Substitutions in a minibinder against a Colletotrichum inhibitor I9 domain-containing protein

The starting design is an 88-residue minibinder that lays a strand and a helix against an inhibitor I9 domain-containing protein from Colletotrichum. None of these binders was made or tested, so all structures and binding effects are predictions.

Target, possibly one domain of the protein: MGSPSGTLRPRASSNFMGLRATGFPPSMTPQEKHLFCDRVNSATTRISSTMAASETPEGYIFVVYFHKTAAADALALLRAADIRVRGHEIQFSWH

Starting design: SNNAVYLSEEEAKIFVKILMEALEKILENGESVKEVLKEVKKKLEEHGLPDQLIKLIEKMINSEDDDVIDFISAIIIGLGGMPHFSNQ

Co-folded model of the target and the binder:
């Protein structure tokens, strides 16, 4: 019985794992992308978690954490870190 | 710590596709979560995806099924960049 719903019963508004980073300047270089990831890592070193970041056609980077408590803690830490790329303030939110 | 890793757009698409297939096997076909995750690990290795993703799968293998389903779902939604709900 293949349901095409694709619904993933985890949580309708899932705060479990997905953070969105926006506000990047245009034309990010690979070096800037890696530096951003390093800054995220530095701001969240207390969180033992796994994260993946990827560029999307919409111009944001998605950040995912293994546990929902890790994602919530990371969100607070990342907002407090005031991370900037080329002077652009990076905004973090739930995905 | 296994924190942030950059995935190219192509790597993210491949990862999401592999995870979508895995989730379908678990939810629709009733396959064992651990066995499906072992297949995912093999596919990640075959595609040459970063070791950080392989380590992520290894953590999932040792986790509770509900955590795995939630985590896979979040990755698909987030890295897919779109609401990944099939209306059909």
């Amino acid at each position: 019985m293949g349901s095409p719903s694709g619904t993933l019963r985890p949580r309708a508004s899932s705060n479990f794992m997905g953070l969105r980073a926006t506000g990047f300047p245009p034309s990010m270089t690979p070096q800037e992308k890696h530096l951003f990831c390093d800054r995220v890592n530095s701001a969240t070193t207390r969180i033992s978690s796994t994260m993946a970041a990827s560029e999307t056609p919409e111009g944001y980077i998605f950040v995912v954490y293994f546990h929902k408590t890790a994602a919530a803690d990371a969100l607070a830490l990342l907002r407090a870190a005031d991370i900037r790329v080329r002077g652009h303030e990076i905004q973090f939110s739930w995905h | 710590s296994n924190n942030a890793v950059y995935l190219s757009e192509e790597e993210a698409k491949i990862f999401v596709k592999i995870l979508m297939e895995a989730l379908e096997k678990i939810l629709e076909n009733g396959e064992s979560v651990k066995e499906v995750l072992k297949e995912v690990k093999k596919k990640l290795e075959e595609h040459g995806l970063p070791d950080q993703l392989i380590k992520l799968i290894e953590k999932m293998i040792n986790s509770e099924d509900d955590d795995v389903i939630d985590f896979i779902s979040a990755i698909i939604i987030g890295l897919g960049g779109m609401p990944h709900f099939s209306n059909q």

The binder's first strand pairs with the backbone of target M51 and A53, while its fourth helix covers target M17, F62 and V64. Each design below modifies the incumbent, the best binder so far, and is compared with it.

The first design makes F71->Y and Q88->T. F71, in the fourth helix, rests on target M17, V64, Y65 and F66; terminal Q88 has no lasting contact. The pair probably makes no difference to predicted binding, so the start stays. Y71 touches target F16 and F66 and hydrogen-bonds to the H67 backbone, perhaps an even trade.

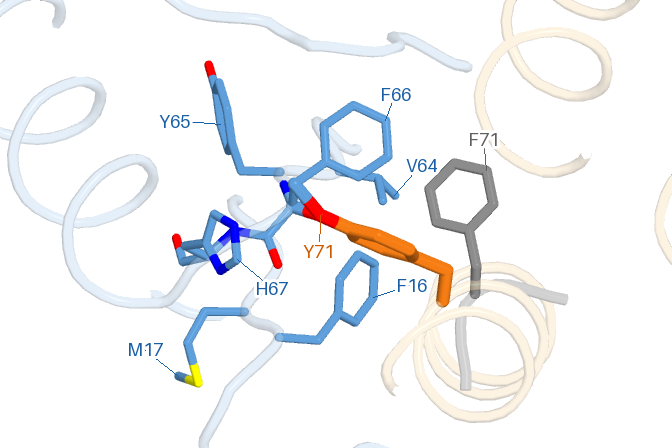
F71->Y, with the old side chain gray, the new one orange and target residues, including F16, M17, F66 and H67, blue. The close-ups each come from a single predicted structure, whose polar contacts are dashed; the text counts only contacts that most of the models share.

Next come E28->M, at a noncontacting site in the first helix, and A74->G, where the fourth helix meets target M17. The variant's predicted binding underperforms the incumbent, with no reliable placement. Glycine may cost both packing and helix stability, though its effect is not isolated.

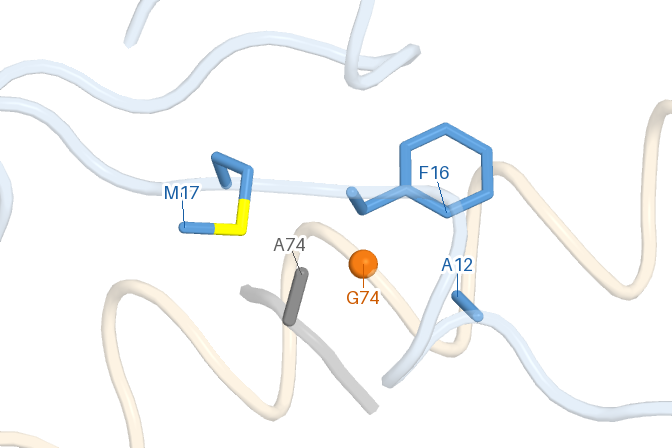
A74->G beside target A12, F16 and M17.

E9->L and I77->E change helical residues that graze target P57 and H95, respectively. With both, the modelled association seems to improve, making this the incumbent. The binder shifts, L9 lies against target E55, T56 and P57, and E77 hydrogen-bonds to target S14. Leucine plausibly suits the nonpolar proline ring better than glutamate does, but either substitution could contribute.

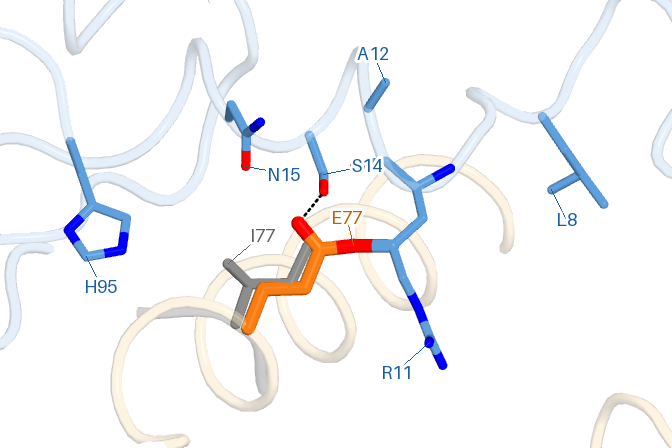
I77->E near target S14, N15 and H95.

Y6->R comes with E77->F. Strand residue Y6 contacts target K33, H34, C37 and A53 and hydrogen-bonds to E55, while binder E77 bonds to target S14. The change hurts predicted binding badly, leaving no dependable pose. Arginine probably fits poorly because it replaces a broad ring with a positive charge near target K33.

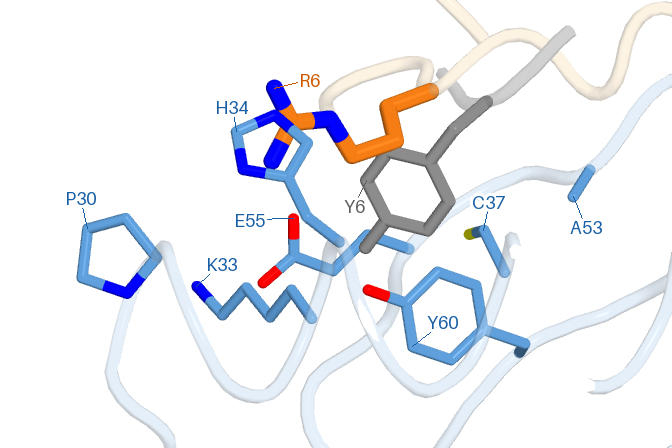
Y6->R among target K33, H34, C37 and E55.

The next design pairs A12->H, where the first helix skims target S54, with D66->T, at a noncontacting site in the fourth helix. My guess from the modelling is that they weaken binding. H12 only brushes target S54, E55 and P57, and binder N2 loses its contact with target N41. These small differences offer no clear explanation.

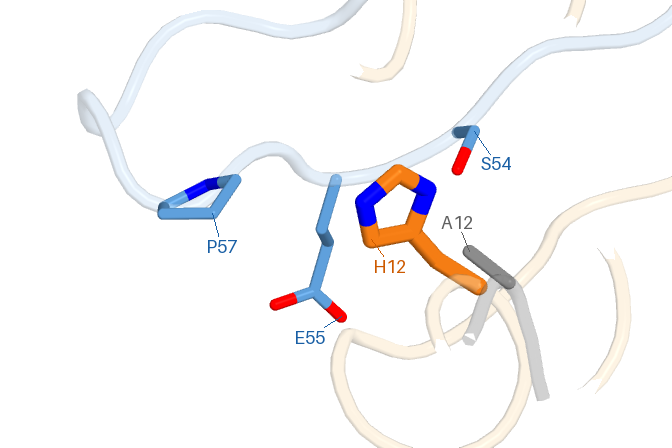
A12->H beside target S54, E55 and P57.

N3->V alters a strand residue resting on target T50, and S73->E a fourth-helix residue just reaching target S14. Together they probably improve binding in the model, and both carry forward. V3 keeps the T50 contact and pairs with the backbone of target M51, while E73 forms a salt bridge to target R11. Valine's preference for strands and the complementary charges may both help.

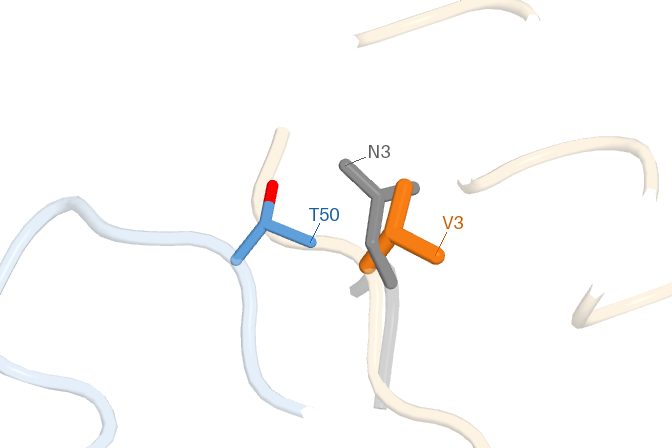
N3->V against target T50.

Now take L7->R and A74->F. L7 pairs with the backbone of target A53 and E55 and leans on S54; binder A74 sits on target M17. This variant's computed binding falls far below the incumbent's, and its placement is uncertain. Phenylalanine may be too large for alanine's space, and arginine may bring charge into a closely packed site.

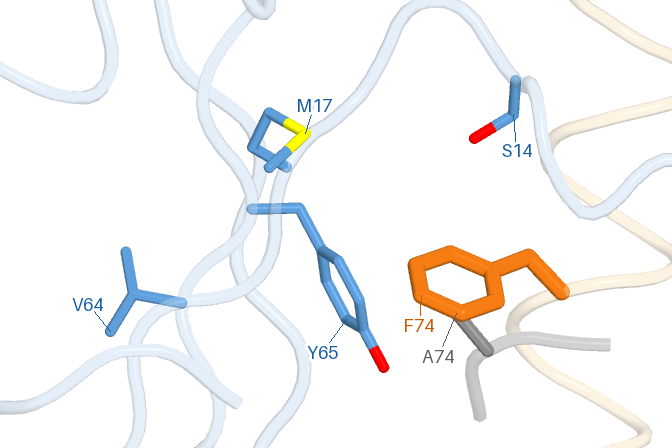
A74->F near target S14, M17, V64 and Y65.

N2->S accompanies I69->E. N2, just before the strand, hydrogen-bonds to the backbone of target T45 and S49 and touches S48; helical binder I69 has no steady partner. With these substitutions, the predicted association seems to deteriorate. S2 bonds to target N41 instead, and binder D67 and M82 lose their contacts with target F66 and P57. The new bond may not cover those losses.

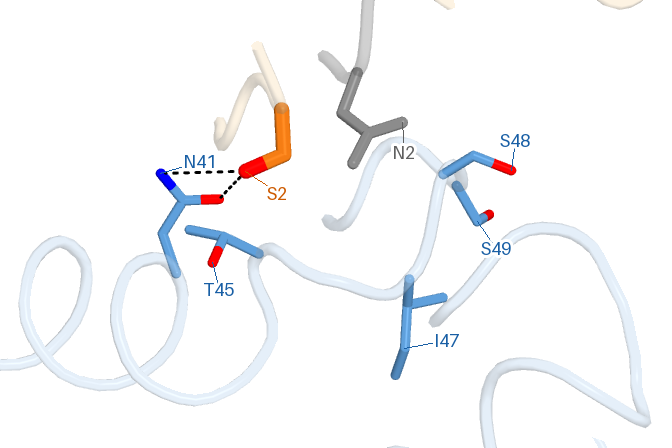
N2->S among target N41, T45, S48 and S49.

In the fourth helix, E77->I restores the original residue where glutamate now only grazes target N15 and H95, and L79->V shortens a side chain touching target S54 and F62. The change helps predicted binding and gives a new incumbent. I77 makes only glancing contact, and V79 keeps F62. Binder G78 gains a backbone hydrogen bond to target Y60, and binder V3 pairs with target S49. The smaller valine may let the helix settle closer, though the credit cannot be divided.

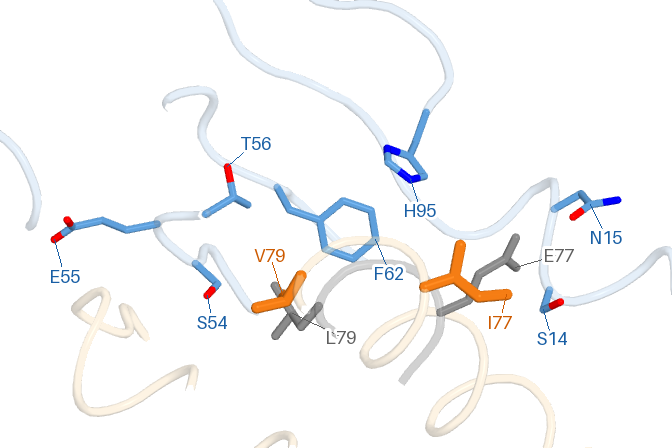
L79->V and E77->I with target S14, S54, F62 and H95.

N2->H and A4->M enlarge two residues around the strand's start, where N2 touches target S49 and binder A4 meets target N41 and M51. I expect from the prediction that they weaken binding. H2 bonds to target N41 and the I47 backbone, and M4 adds target C37. However, binder V3 loses its S49 pairing and Y6 leaves target H34 and A53, suggesting that the bulk displaces the strand.

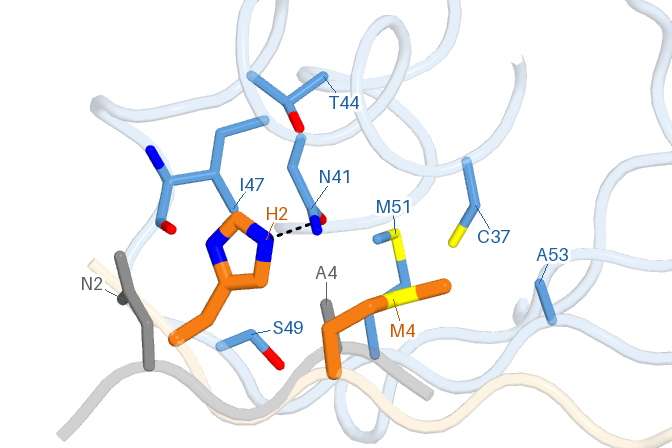
N2->H and A4->M near target C37, N41, I47 and M51.

D70->A and G78->N both lie in the fourth helix, where D70 contacts target S13 and the G78 backbone bonds to target Y60. They probably impair binding severely, as the prediction finds no convincing arrangement. Position 78 may have no room for a side chain, although losing the aspartate could also matter.

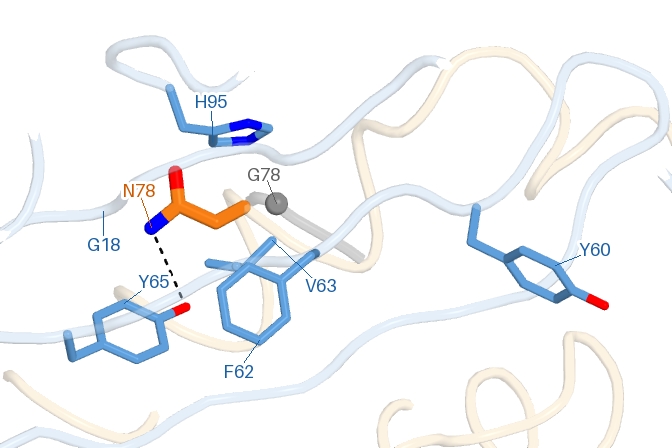
G78->N beside target Y60, F62 and Y65.

L7->V and L9->Y change the strand residue paired with target A53 and E55 and the helical residue covering target E55, T56 and P57. The variant's modelled binding underperforms the incumbent by a wide margin. Y9 keeps leucine's partners, but V7 loses the E55 pairing, and the bonds from binder V3 to target S49 and binder G78 to target Y60 disappear. The strand appears to loosen at both ends.

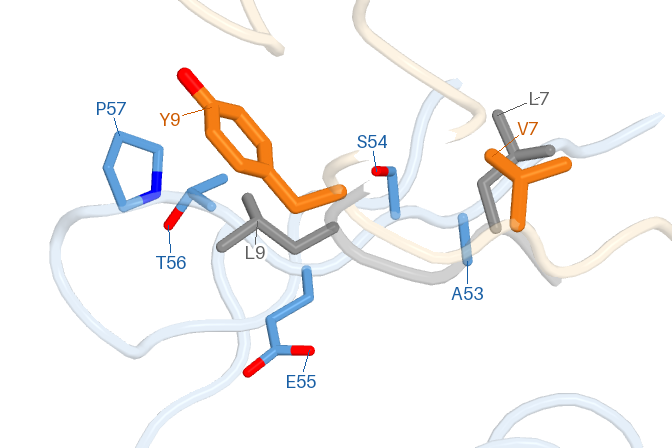
L7->V and L9->Y along target A53 through P57.

Another design combines Y6->R with L9->F. Y6 bridges the target's K33–C37 helical stretch and its strand at A53 and E55, while L9 covers target E55 through P57. With this pair, the computed association seems to deteriorate sharply, and no trustworthy pose emerges. Both designs containing R6 fare similarly, which implicates the loss of tyrosine without isolating it.

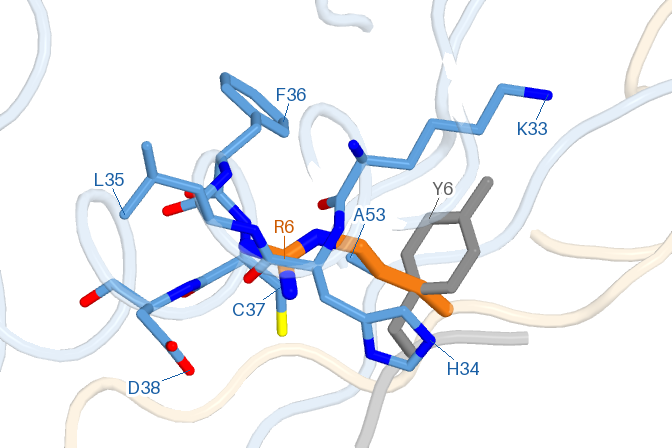
Y6->R overlaid on the incumbent's pose, near target K33, H34 and C37.

A4->G removes a strand methyl group from against target N41 and M51, and A12->G removes a helical one skimming target S54 and E55. The change hurts predicted binding. Both glycines make only faint contact, and binder V3 loses its hold on target S49 and T50. Reduced packing and a more flexible backbone are plausible causes.

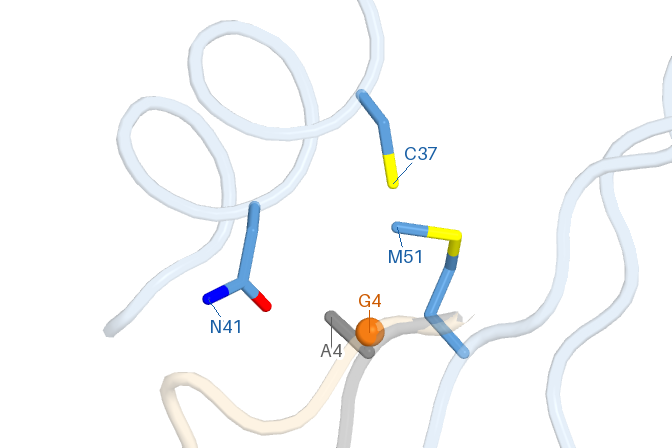
A4->G beside target C37, N41 and M51.

V3->Y is joined by K59->Q. V3 pairs with target S49 and M51 and touches T50; binder K59, in the third helix, hydrogen-bonds to target S49. My reading of the model is that the pair weakens binding. Q59 moves to target T50 and F66, while Y3 keeps target T50 and M51 but loses the S49 pairing. A large ring may seat this end of the strand less well.

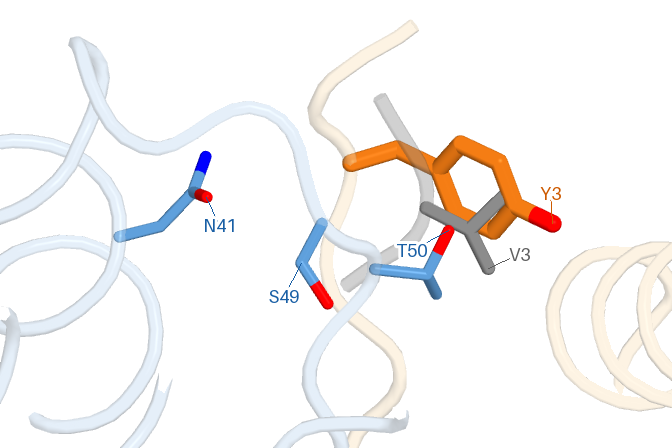
V3->Y near target N41, S49 and T50.

S1->L and S8->R flank the strand. The S1 backbone bonds to target S49, and binder S8 scarcely reaches target E55. The substitutions probably impair predicted binding greatly. The binder adopts a different pose, with L1 grazing S49 and R8 finding no steady partner. The contacts do not reveal which substitution moves it.

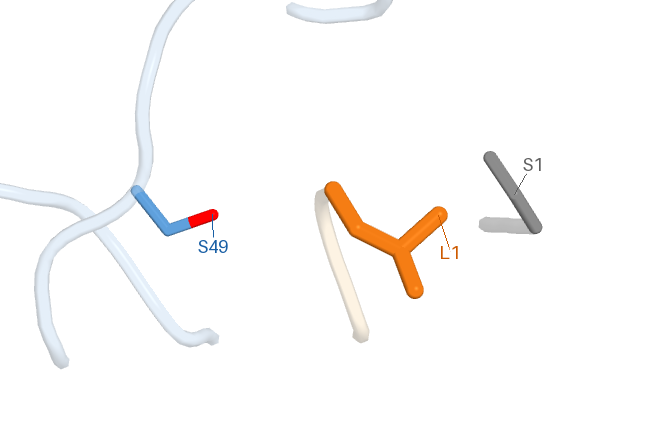
S1->L beside target S49, with the incumbent overlaid on the variant's pose.

N2->Y and E73->F put aromatic rings in place of a loop contact with target S49 and the salt bridge to target R11. The variant's predicted binding trails the incumbent's badly, with no well-defined placement. Losing the charge pair is a reasonable suspect, though tyrosine might also crowd the strand's start.

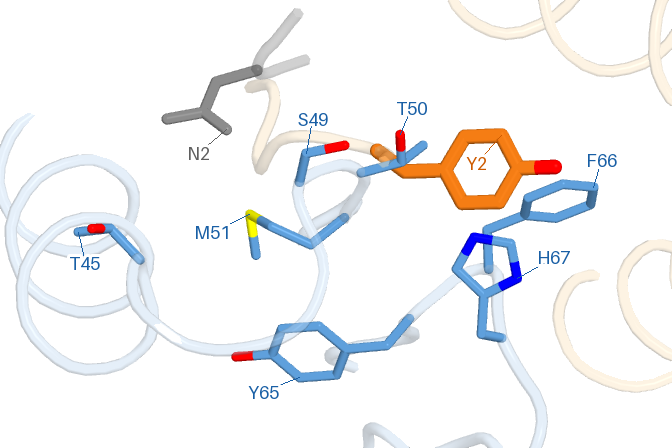
N2->Y overlaid on the incumbent's pose, near target T45, S49 and T50.

The best design overall is the one produced by E77->I and L79->V. It differs from the start by N3->V, E9->L, S73->E and L79->V, and is predicted to bind far better, with a confidently modelled interface.

Its sequence: SNVAVYLSLEEAKIFVKILMEALEKILENGESVKEVLKEVKKKLEEHGLPDQLIKLIEKMINSEDDDVIDFIEAIIIGVGGMPHFSNQ

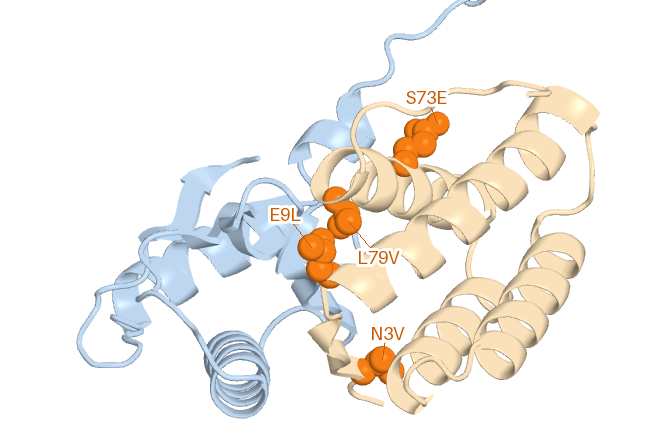
The whole final complex, with the target pale blue, the binder pale orange and side chains that differ from the start as orange spheres.

Against this target, the predictions favor a binder strand whose positions 3, 5 and 7 pair with the target backbone from S49 to E55. The preferred side chains are valine at 3, alanine at 4, tyrosine at 6 against the target helix, leucine at 7, and leucine at 9 over target P57. On the binder's fourth helix, they favor an aromatic ring at 71, glutamate at 73 facing target R11, alanine at 74 on target M17, glycine at 78 beside target Y60, and a compact hydrophobic residue at 79 on target F62.

Because the substitutions come in pairs, these individual preferences are inferences. The predictions argue against arginine at binder positions 6 to 8, added bulk at 3, 4, 74 or 78, and glycine in place of the packed alanines. They also disfavor new side-chain contacts that come at the expense of backbone pairing.